# Minibinder designs against EIICBA

The target is the PTS system glucose-specific EIICBA component from Corynebacterium.

Target sequence: MSSKVQAPLAGAVIPMSEVKDEVFASGMVGAGVAVVPEATGTHTVVAPLDGTLQQVLPHAFIVLHESGAGVLVHVGIDTVELEGKGFEVHKAKGEAVRAGEPVVTIDAAAVSAAGYDLTCPVVAMQGTLGEVTSATQVNAGDTLYEVSA

Starting binder sequence: QKKLSIKEIFFIAAMEAVIALRDLPGEDDPDYIDYLYDFAQQILELIAEKNPELKEEIDKFKLTKSKVETFALVYGDNEEEKEKAIEKFKELIQ

A model of the two together, with the target as the first chain:
């Protein structure tokens, strides 16, 4: 039984191997794809599947699905260095979420102006990756891939 | 002897850092990522000292706080991988 993992924000879809950080690009932390949003305005990053927020940080969150599948959404690259600047958090660790619920909002213009890559890996950190979208551009809520525990 | 890739070396070093810090305030300590980074860097340096053939690859690897944080988010509670990393680390530094 597999679950659909939805795009947590709009943007271009790139393979995980093209992410400019070896921890993601190598597949070390899991398979998946990344979404590259516009470097303008603000973007609300939503939960990519139903579950419980195992972790919530300004720049990253983990949703654990009842099947045992786990998805990490990392908002930008190296953005832990911002110490929350440019982010607004809407959820707490341990909260239940449905796909599409807002988790964090990023000021993409400010973060990009500070010199940070906005690429957002969407990683199946627990589970097996199934069918992956052929789309090169997505909106929030579009299916990126399937994952099974 | 089988050569370890830099990815395998990083995995071992990052896991040893996670293990070393398991009794400290984790995600609640504002300095946790700094401690994790510093310890992982020290472990990489020890591995390079004990294995001169790996030193060039280790020196080229740019460890960042983001890399160690992401690793800890994914693997911090993975007891099976912790046990494997302990065994591999002992072989590297014997």
């Amino acid at each position: 039984m597999s679950s659909k993992v939805q795009a947590p924000l709009a943007g271009a879809v790139i393979p995980m191997s093209e992410v400019k950080d070896e921890v993601f690009a190598s597949g070390m932390v899991g398979a998946g794809v990344a979404v590259v949003p516009e470097a303008t305005g603000t973007h609300t990053v939503v939960a990519p599947l139903d579950g419980t927020l195992q972790q919530v940080l300004p720049h990253a969150f983990i949703v654990l699905h009842e099947s045992g599948a786990g998805v990490l959404v990392h908002v930008g690259i190296d953005t832990v260095e911002l110490e929350g600047k440019g982010f607004e958090v809407h959820k707490a660790k341990g909260e239940a979420v449905r796909a599409g619920e807002p988790v964090v909002t990023i000021d993409a213009a400010a973060v990009s102006a500070a010199g940070y890559d906005l690429t957002c890996p969407v990683v199946a950190m627990q589970g097996t990756l199934g069918e992956v979208t052929s789309a090169t551009q997505v909106n929030a809520g579009d299916t990126l891939y399937e994952v099974s525990a | 002897q089988k050569k370890l890739s830099i990815k395998e070396i990083f995995f071992i070093a990052a896991m040893e850092a996670v293990i070393a810090l398991r009794d400290l305030p984790g995600e609640d300590d504002p300095d946790y990522i700094d401690y994790l980074y510093d310890f992982a860097q020290q472990i990489l340096e020890l591995i390079a000292e004990k294995n001169p053939e790996l030193k060039e690859e280790i020196d080229k690897f740019k460890l960042t706080k983001s890399k160690v944080e992401t690793f800890a988010l994914v693997y911090g509670d993975n007891e099976e991988e912790k046990e494997k990393a302990i065994e591999k680390f002992k072989e590297l530094i014997q």

Nothing here was tested at the bench: the structures, and every effect on binding, are a model's predictions.

## L73V

The first mutation shortened L73, a residue on the binder's helix 4, to valine. The design ranked far lower than the incumbent, which at this point was the starting design, so leucine stayed.

In the incumbent, L73 lay against the target's L57, one greasy side chain on another. Valine is also hydrophobic but has a shorter reach, so a likely reason is that it filled the space beside L57 less well. The variant's own contacts can't be used to check this, because its placement on the target was too uncertain to read.

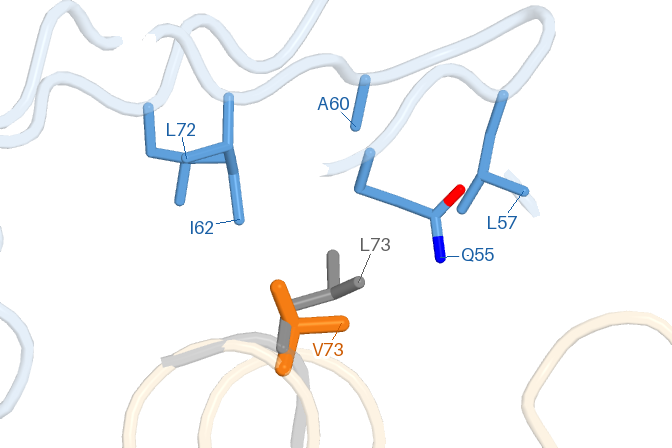
Close-up of L73V laid onto the earlier design's pose, with the old side chain in gray, the new one in orange and the target's residues, including L57, I62 and L72, in blue. Each close-up shows one of several predicted models, with close polar atoms joined by dashes; some don't hold up in repeat predictions, and the text doesn't count them.

## S66N

S66, near the start of the binder's helix 4, was replaced by asparagine. This design is predicted to bind better than the incumbent, and it took over that role.

The serine had only packed against the target's D78. Asparagine kept that contact and added hydrogen bonds to the side chains of the target's D21 and H74, plus one from its own side chain to the backbone of D78. Its longer, polar amide probably suits this patch, where the target offers several polar partners close together. A few contacts made by the binder's F10, F11 and F71 disappeared, but the ranking still rose.

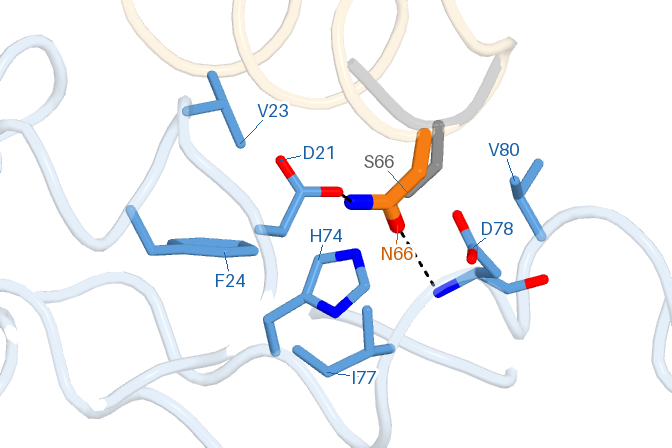
Close-up of S66N beside the target's D21, H74 and D78.

## E81K

The next mutation reversed a charge on the binder's helix 5, turning its E81 into lysine. The calculation favored the change, and the design became the new incumbent.

Neither side chain had a steady contact with the target. The glutamate had none before, and the lysine had none after, so the modelled contacts don't explain the gain. The target does present acidic residues to this binder, and a more positive binder might be drawn to them at longer range, but that is only a possibility. (This residue is the binder's own E81, not the target residue with the same name and number.)

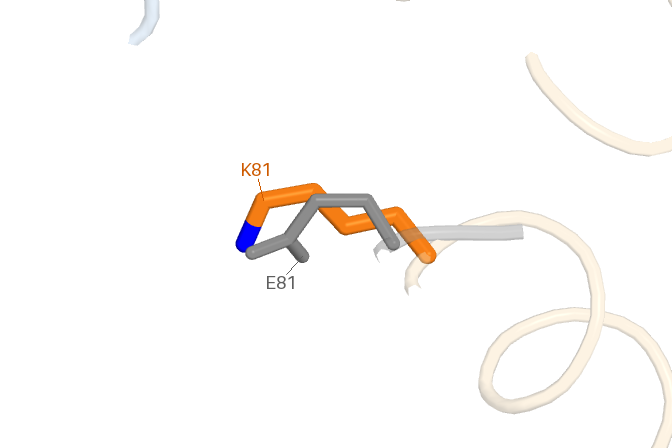
Close-up of E81K on the binder, where no target residue is close enough to be drawn.

## F10Q

On helix 1, the binder's F10 was changed to glutamine. Predicted binding was far weaker, and the phenylalanine was kept.

F10 had rested on the target's M28. Glutamine made no steady contact with the target at all. Swapping a large aromatic ring for a polar chain probably gave up hydrophobic contact with the methionine and put nothing in its place. The effects reached further than this one residue: the binder's K67, over on helix 4, also lost its packing and its salt bridge with the target's D21.

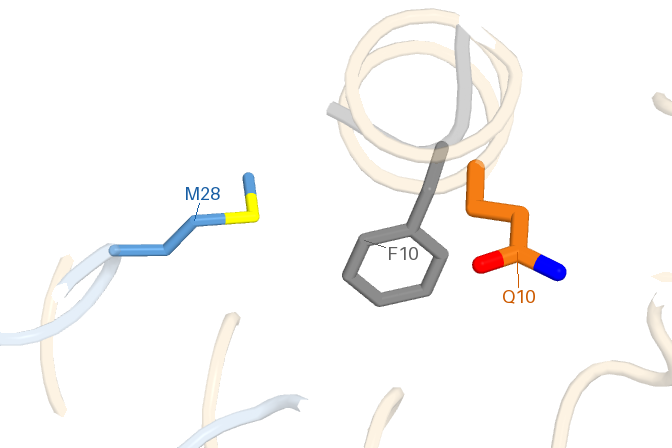
Close-up of F10Q beside the target's M28.

## M15I

M15, further along the binder's helix 1, became isoleucine. The design ranked far lower, so the incumbent did not change.

This residue did not touch the target in either version. Two contacts even appeared elsewhere, from the binder's I33 to the target's V80 and from its F71 to the target's M28. The interface therefore gives no reason for the drop. Isoleucine branches close to the backbone and methionine does not, so the exchange may have disturbed packing within the binder itself, though the contacts cannot confirm it.

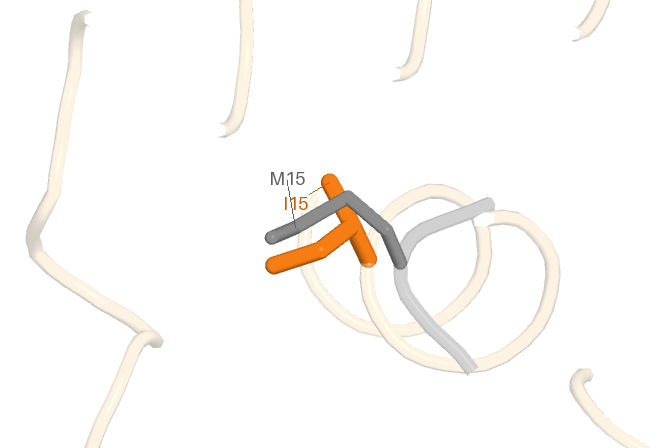
Close-up of M15I on the binder, where no target residue is close enough to be drawn.

## T70I

T70 sits in the middle of the binding face of helix 4, and here it was replaced by isoleucine. The calculation strongly disfavored the mutation, and threonine remained.

The threonine had packed against the target's V23, F24 and V29. Isoleucine might look like a natural partner for such hydrophobic neighbors, but it is larger and lacks the hydroxyl group. One plausible reading is that the space is too tight for the extra bulk. The variant's pose was not confident enough to show where the new side chain would go.

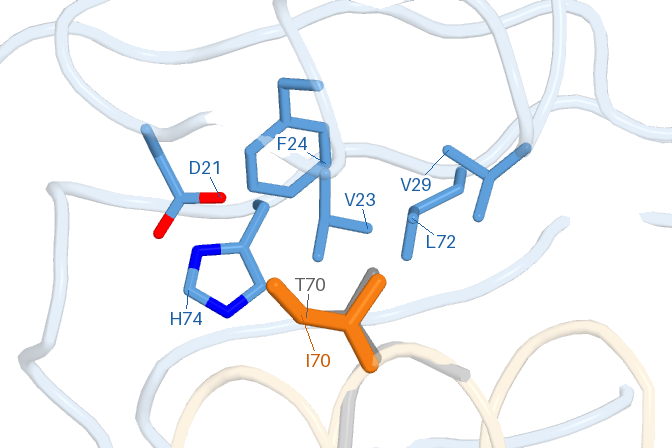
Close-up of T70I beside the target's V23, F24 and V29.

## K7L/Y75F

Two mutations came together: K7 on the binder's helix 1 became leucine, and Y75 on helix 4 became phenylalanine. The pair is predicted to boost binding, and this design became the incumbent.

K7 had packed on the target's M28; leucine packed on both M28 and E22. Y75 had rested on V29 and hydrogen-bonded to the backbone of M28. Phenylalanine cannot make that bond, but it packed on both M28 and V29. The binder's F10 also regained contact with the target's V23, and its F11 with M28. More hydrophobic surface around the methionine may account for the gain, but the two mutations were never separated, so neither can claim it.

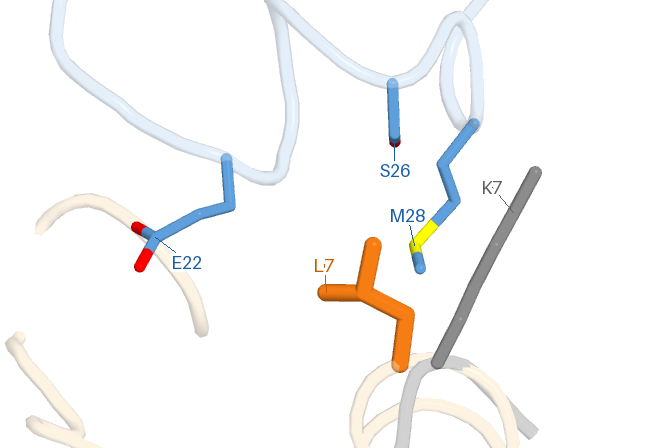
Close-up of K7L beside the target's E22, S26 and M28.

## F10L/K67Y

This design changed F10 on helix 1 to leucine and K67 on helix 4 to tyrosine. It ranked far lower than the incumbent and was dropped.

In the incumbent, F10 packed on the target's V23 and M28, while K67 packed on D21 and V23 and formed salt bridges with both D21 and E22. Tyrosine has no positive charge to offer those two acids, and leucine has no aromatic ring. Either loss could have hurt, and the pair does not show which mattered more. No reliable pose was available for the new side chains.

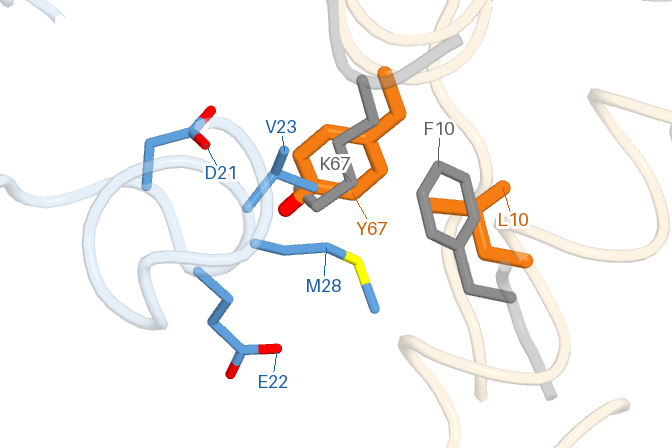
Close-up of K67Y and F10L near the target's D21, E22, V23 and M28.

## T64R/E69I

T64, in the loop before the binder's helix 4, became arginine, and E69 on that helix became isoleucine. Together they are predicted to bind far worse, and the incumbent held.

T64 had made only marginal contact with the target's D21 and D78. Arginine gained a salt bridge with the target's E81. E69, meanwhile, had hydrogen-bonded to the target's H59 and packed on H59 and V80; isoleucine kept only the V80 contact. The loss of a polar partner for the histidine may have outweighed the new salt bridge, although the design also lost F10's contacts with V23 and M28 and N66's bond to the backbone of D78.

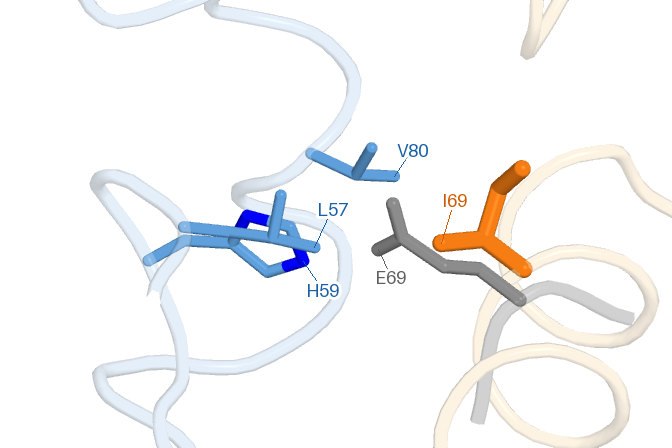
Close-up of E69I beside the target's L57, H59 and V80.

## F10K/F11Y

Two neighboring aromatics on the binder's helix 1 were altered, F10 to lysine and F11 to tyrosine. The result ranked far lower, and both phenylalanines stayed.

F10 had packed on the target's V23 and M28, and F11 on M28. Lysine puts a charge where a greasy ring had been, which is a likely source of trouble. Tyrosine is a gentler change, adding only a hydroxyl to the ring, but its share of the loss can't be told apart. The placement of the variant was too uncertain to trace new contacts.

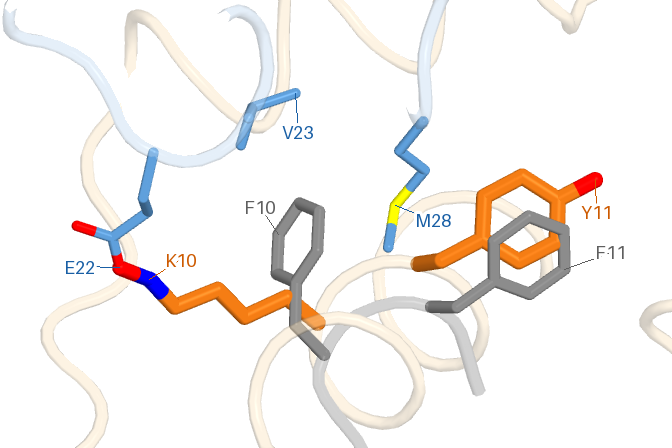
Close-up of F10K and F11Y beside the target's E22, V23 and M28.

## E69Q

E69 on helix 4 was changed again, this time alone and to glutamine. The design ranked about level with the incumbent, so the glutamate was retained.

Glutamine kept the hydrogen bond to the target's H59 and the packing on V80, though it no longer packed on H59. The binder's T70 also lost its contact with V23. Glutamine is nearly the same size as glutamate but uncharged, which suggests that the negative charge matters little here as long as a polar group can still reach the histidine.

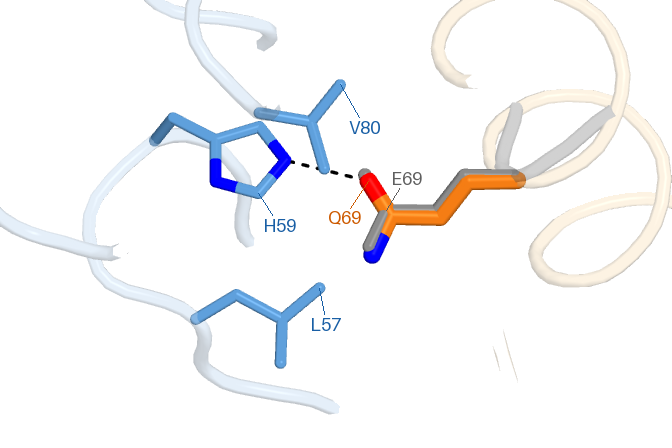
Close-up of E69Q beside the target's L57, H59 and V80.

## L7F/F75R

Both positions changed earlier in K7L/Y75F were changed again, L7 to phenylalanine on helix 1 and F75 to arginine on helix 4. Predicted binding fell sharply, and the incumbent was kept.

L7 had packed on the target's E22 and M28, and F75 on M28 and V29. Arginine replaces a hydrophobic ring with a long charged chain beside a methionine and a valine, a poor match on general grounds. L7F keeps the hydrophobic character but adds bulk, and it may have contributed too. No dependable pose was found to settle the matter.

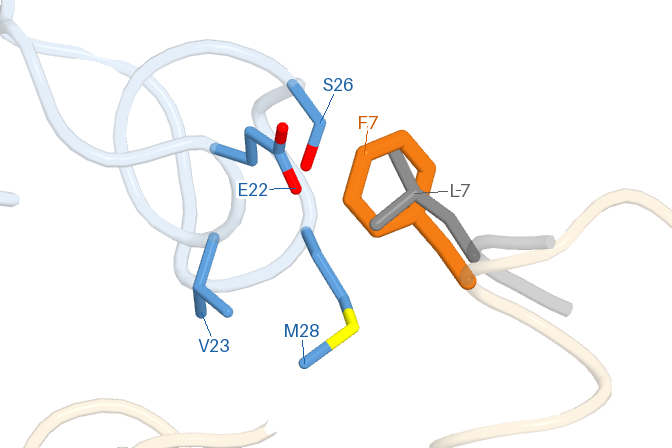
Close-up of L7F beside the target's E22, V23, S26 and M28.

## T70S

T70 was tried once more, now as serine, which keeps the hydroxyl and loses a methyl group. The design ranked far lower, and threonine stayed in place.

Where threonine had touched the target's V23, F24 and V29, serine touched only F24. The missing methyl probably explains the lost hydrophobic contact. Other parts of the binder gained contacts, including I33 with V80, E69 with H74 and F71 with M28, but they did not rescue the ranking. With T70I also far worse, the site seems to tolerate neither a larger side chain nor a smaller one.

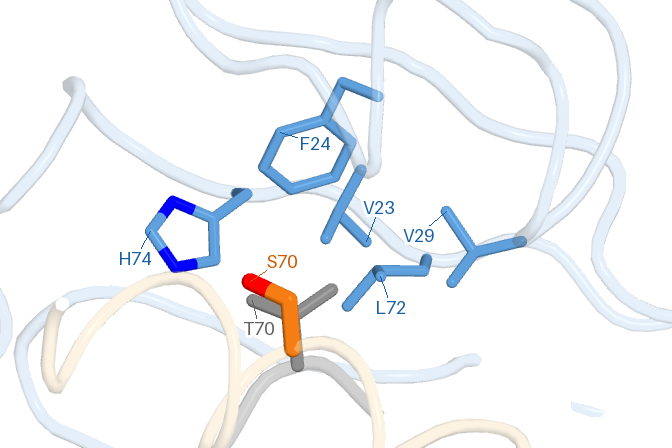
Close-up of T70S beside the target's V23, F24 and V29.

## K65S

K65, at the start of the binder's helix 4, was cut back to serine. This mutation is predicted to diminish binding, and the incumbent stood.

The lysine had packed along the target's E81. Serine is short and uncharged, and it came only marginally close to the target's V80. Losing a positive chain beside an acidic residue is a reasonable explanation. The binder's L73 also lost its contact with the target's Q55.

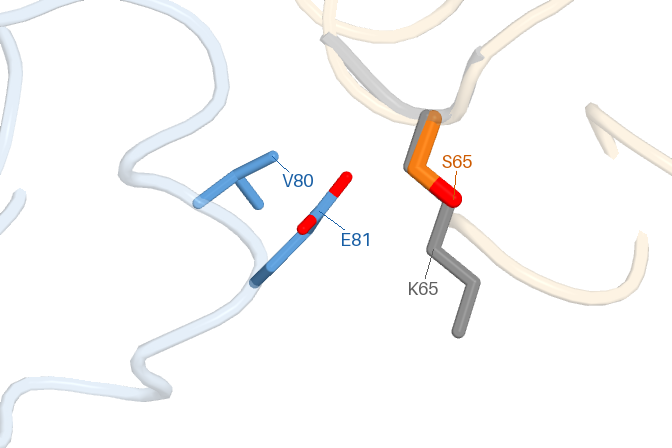
Close-up of K65S beside the target's V80 and E81.

## N66H/K67R

Two adjacent residues on helix 4 were changed, N66 to histidine and K67 to arginine. The design ranked lower than the incumbent, which kept its place.

Histidine packed more widely than asparagine, on the target's F24, H74, I77 and D78, and still bonded to the backbone of D78. However, the hydrogen bonds to D21 and H74 were gone. Arginine kept its positive charge and its salt bridge with D21 but lost the one with E22. Fewer polar links may explain the fall, with the blame shared between the two mutations.

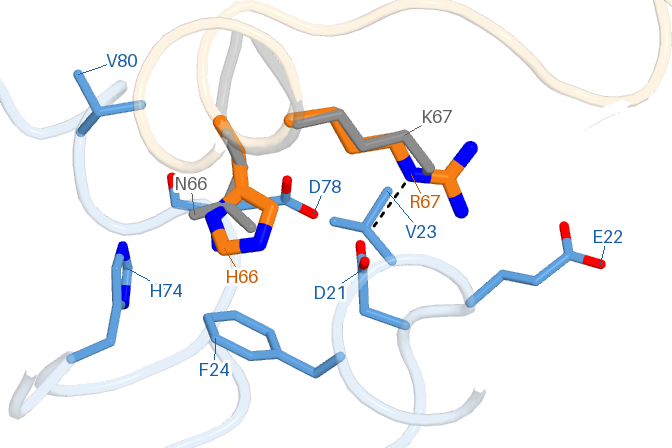
Close-up of N66H and K67R near the target's D21, E22, H74 and D78.

## V74M

V74, on the binding face of helix 4, was enlarged to methionine. The calculation strongly disfavored it, and valine remained.

Valine had packed on the target's V29 and M125. Methionine kept both contacts and added L72, so a simple tally would have pointed the other way. The longer side chain may crowd the site; the binder's T70 lost its contact with V23 in the same model.

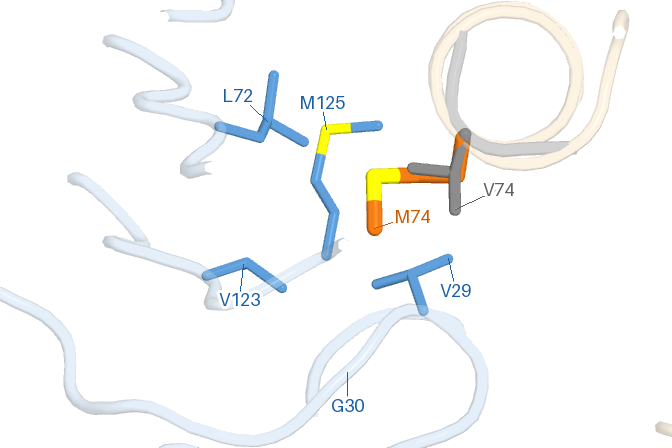
Close-up of V74M beside the target's V29, L72 and M125.

## L73F

L73 was revisited with a larger replacement, phenylalanine. The design is predicted to bind worse, and leucine was kept.

Leucine had packed on the target's Q55 and L57. Phenylalanine held both and reached I62 and L72 as well, while T70 again lost V23. As with V74M, added contacts did not bring a better ranking, and the bulk of the ring is a likely cause. Taken with L73V, this suggests that leucine's size suits the site.

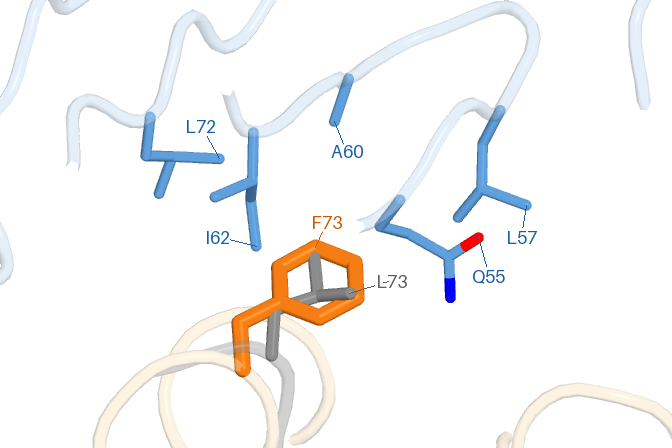
Close-up of L73F beside the target's Q55, L57, I62 and L72.

## The best design

The best design overall was the one that carried S66N, E81K and K7L/Y75F. It ranked far higher than the starting design, and its modelled interface is confident.

Final binder sequence: QKKLSILEIFFIAAMEAVIALRDLPGEDDPDYIDYLYDFAQQILELIAEKNPELKEEIDKFKLTKNKVETFALVFGDNEEKKEKAIEKFKELIQ

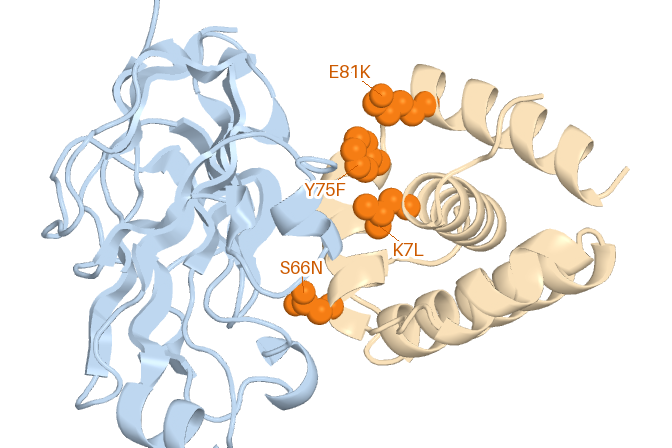
The whole final complex, with the target in pale blue, the binder in pale orange and the side chains that differ from the start shown as orange spheres.

## What this target wants from a binder

The predictions favor a binder whose helix 4 supplies most of the contacts and whose helix 1 adds a hydrophobic edge. Around the target's M28, V23 and V29, they favor greasy side chains: phenylalanine at 10, and leucine at 7 together with phenylalanine at 75. F10Q alone was far worse, while the evidence on 7, 11 and 75 comes only from paired mutations.

In the middle of helix 4, size matters as much as character. Threonine at 70, leucine at 73 and valine at 74 all outranked the alternatives tried, and larger side chains at 73 and 74 lost ground even when they touched more of the target.

Polar and charged residues belong around this core. Asparagine at 66 suits D21, H74 and D78. Lysine at 65 lies along the target's E81, and lysine at 67 pairs with D21 and E22, though 67 was never tested alone. Position 69 needs a group that can hydrogen-bond to H59, and glutamate and glutamine served about equally well.

The changes to avoid are polar or charged replacements for F10, and resizing the tightly fitted residues of helix 4. M15I and E81K are a reminder that a residue with no contact to the target can still shift the prediction, for reasons the interface does not reveal.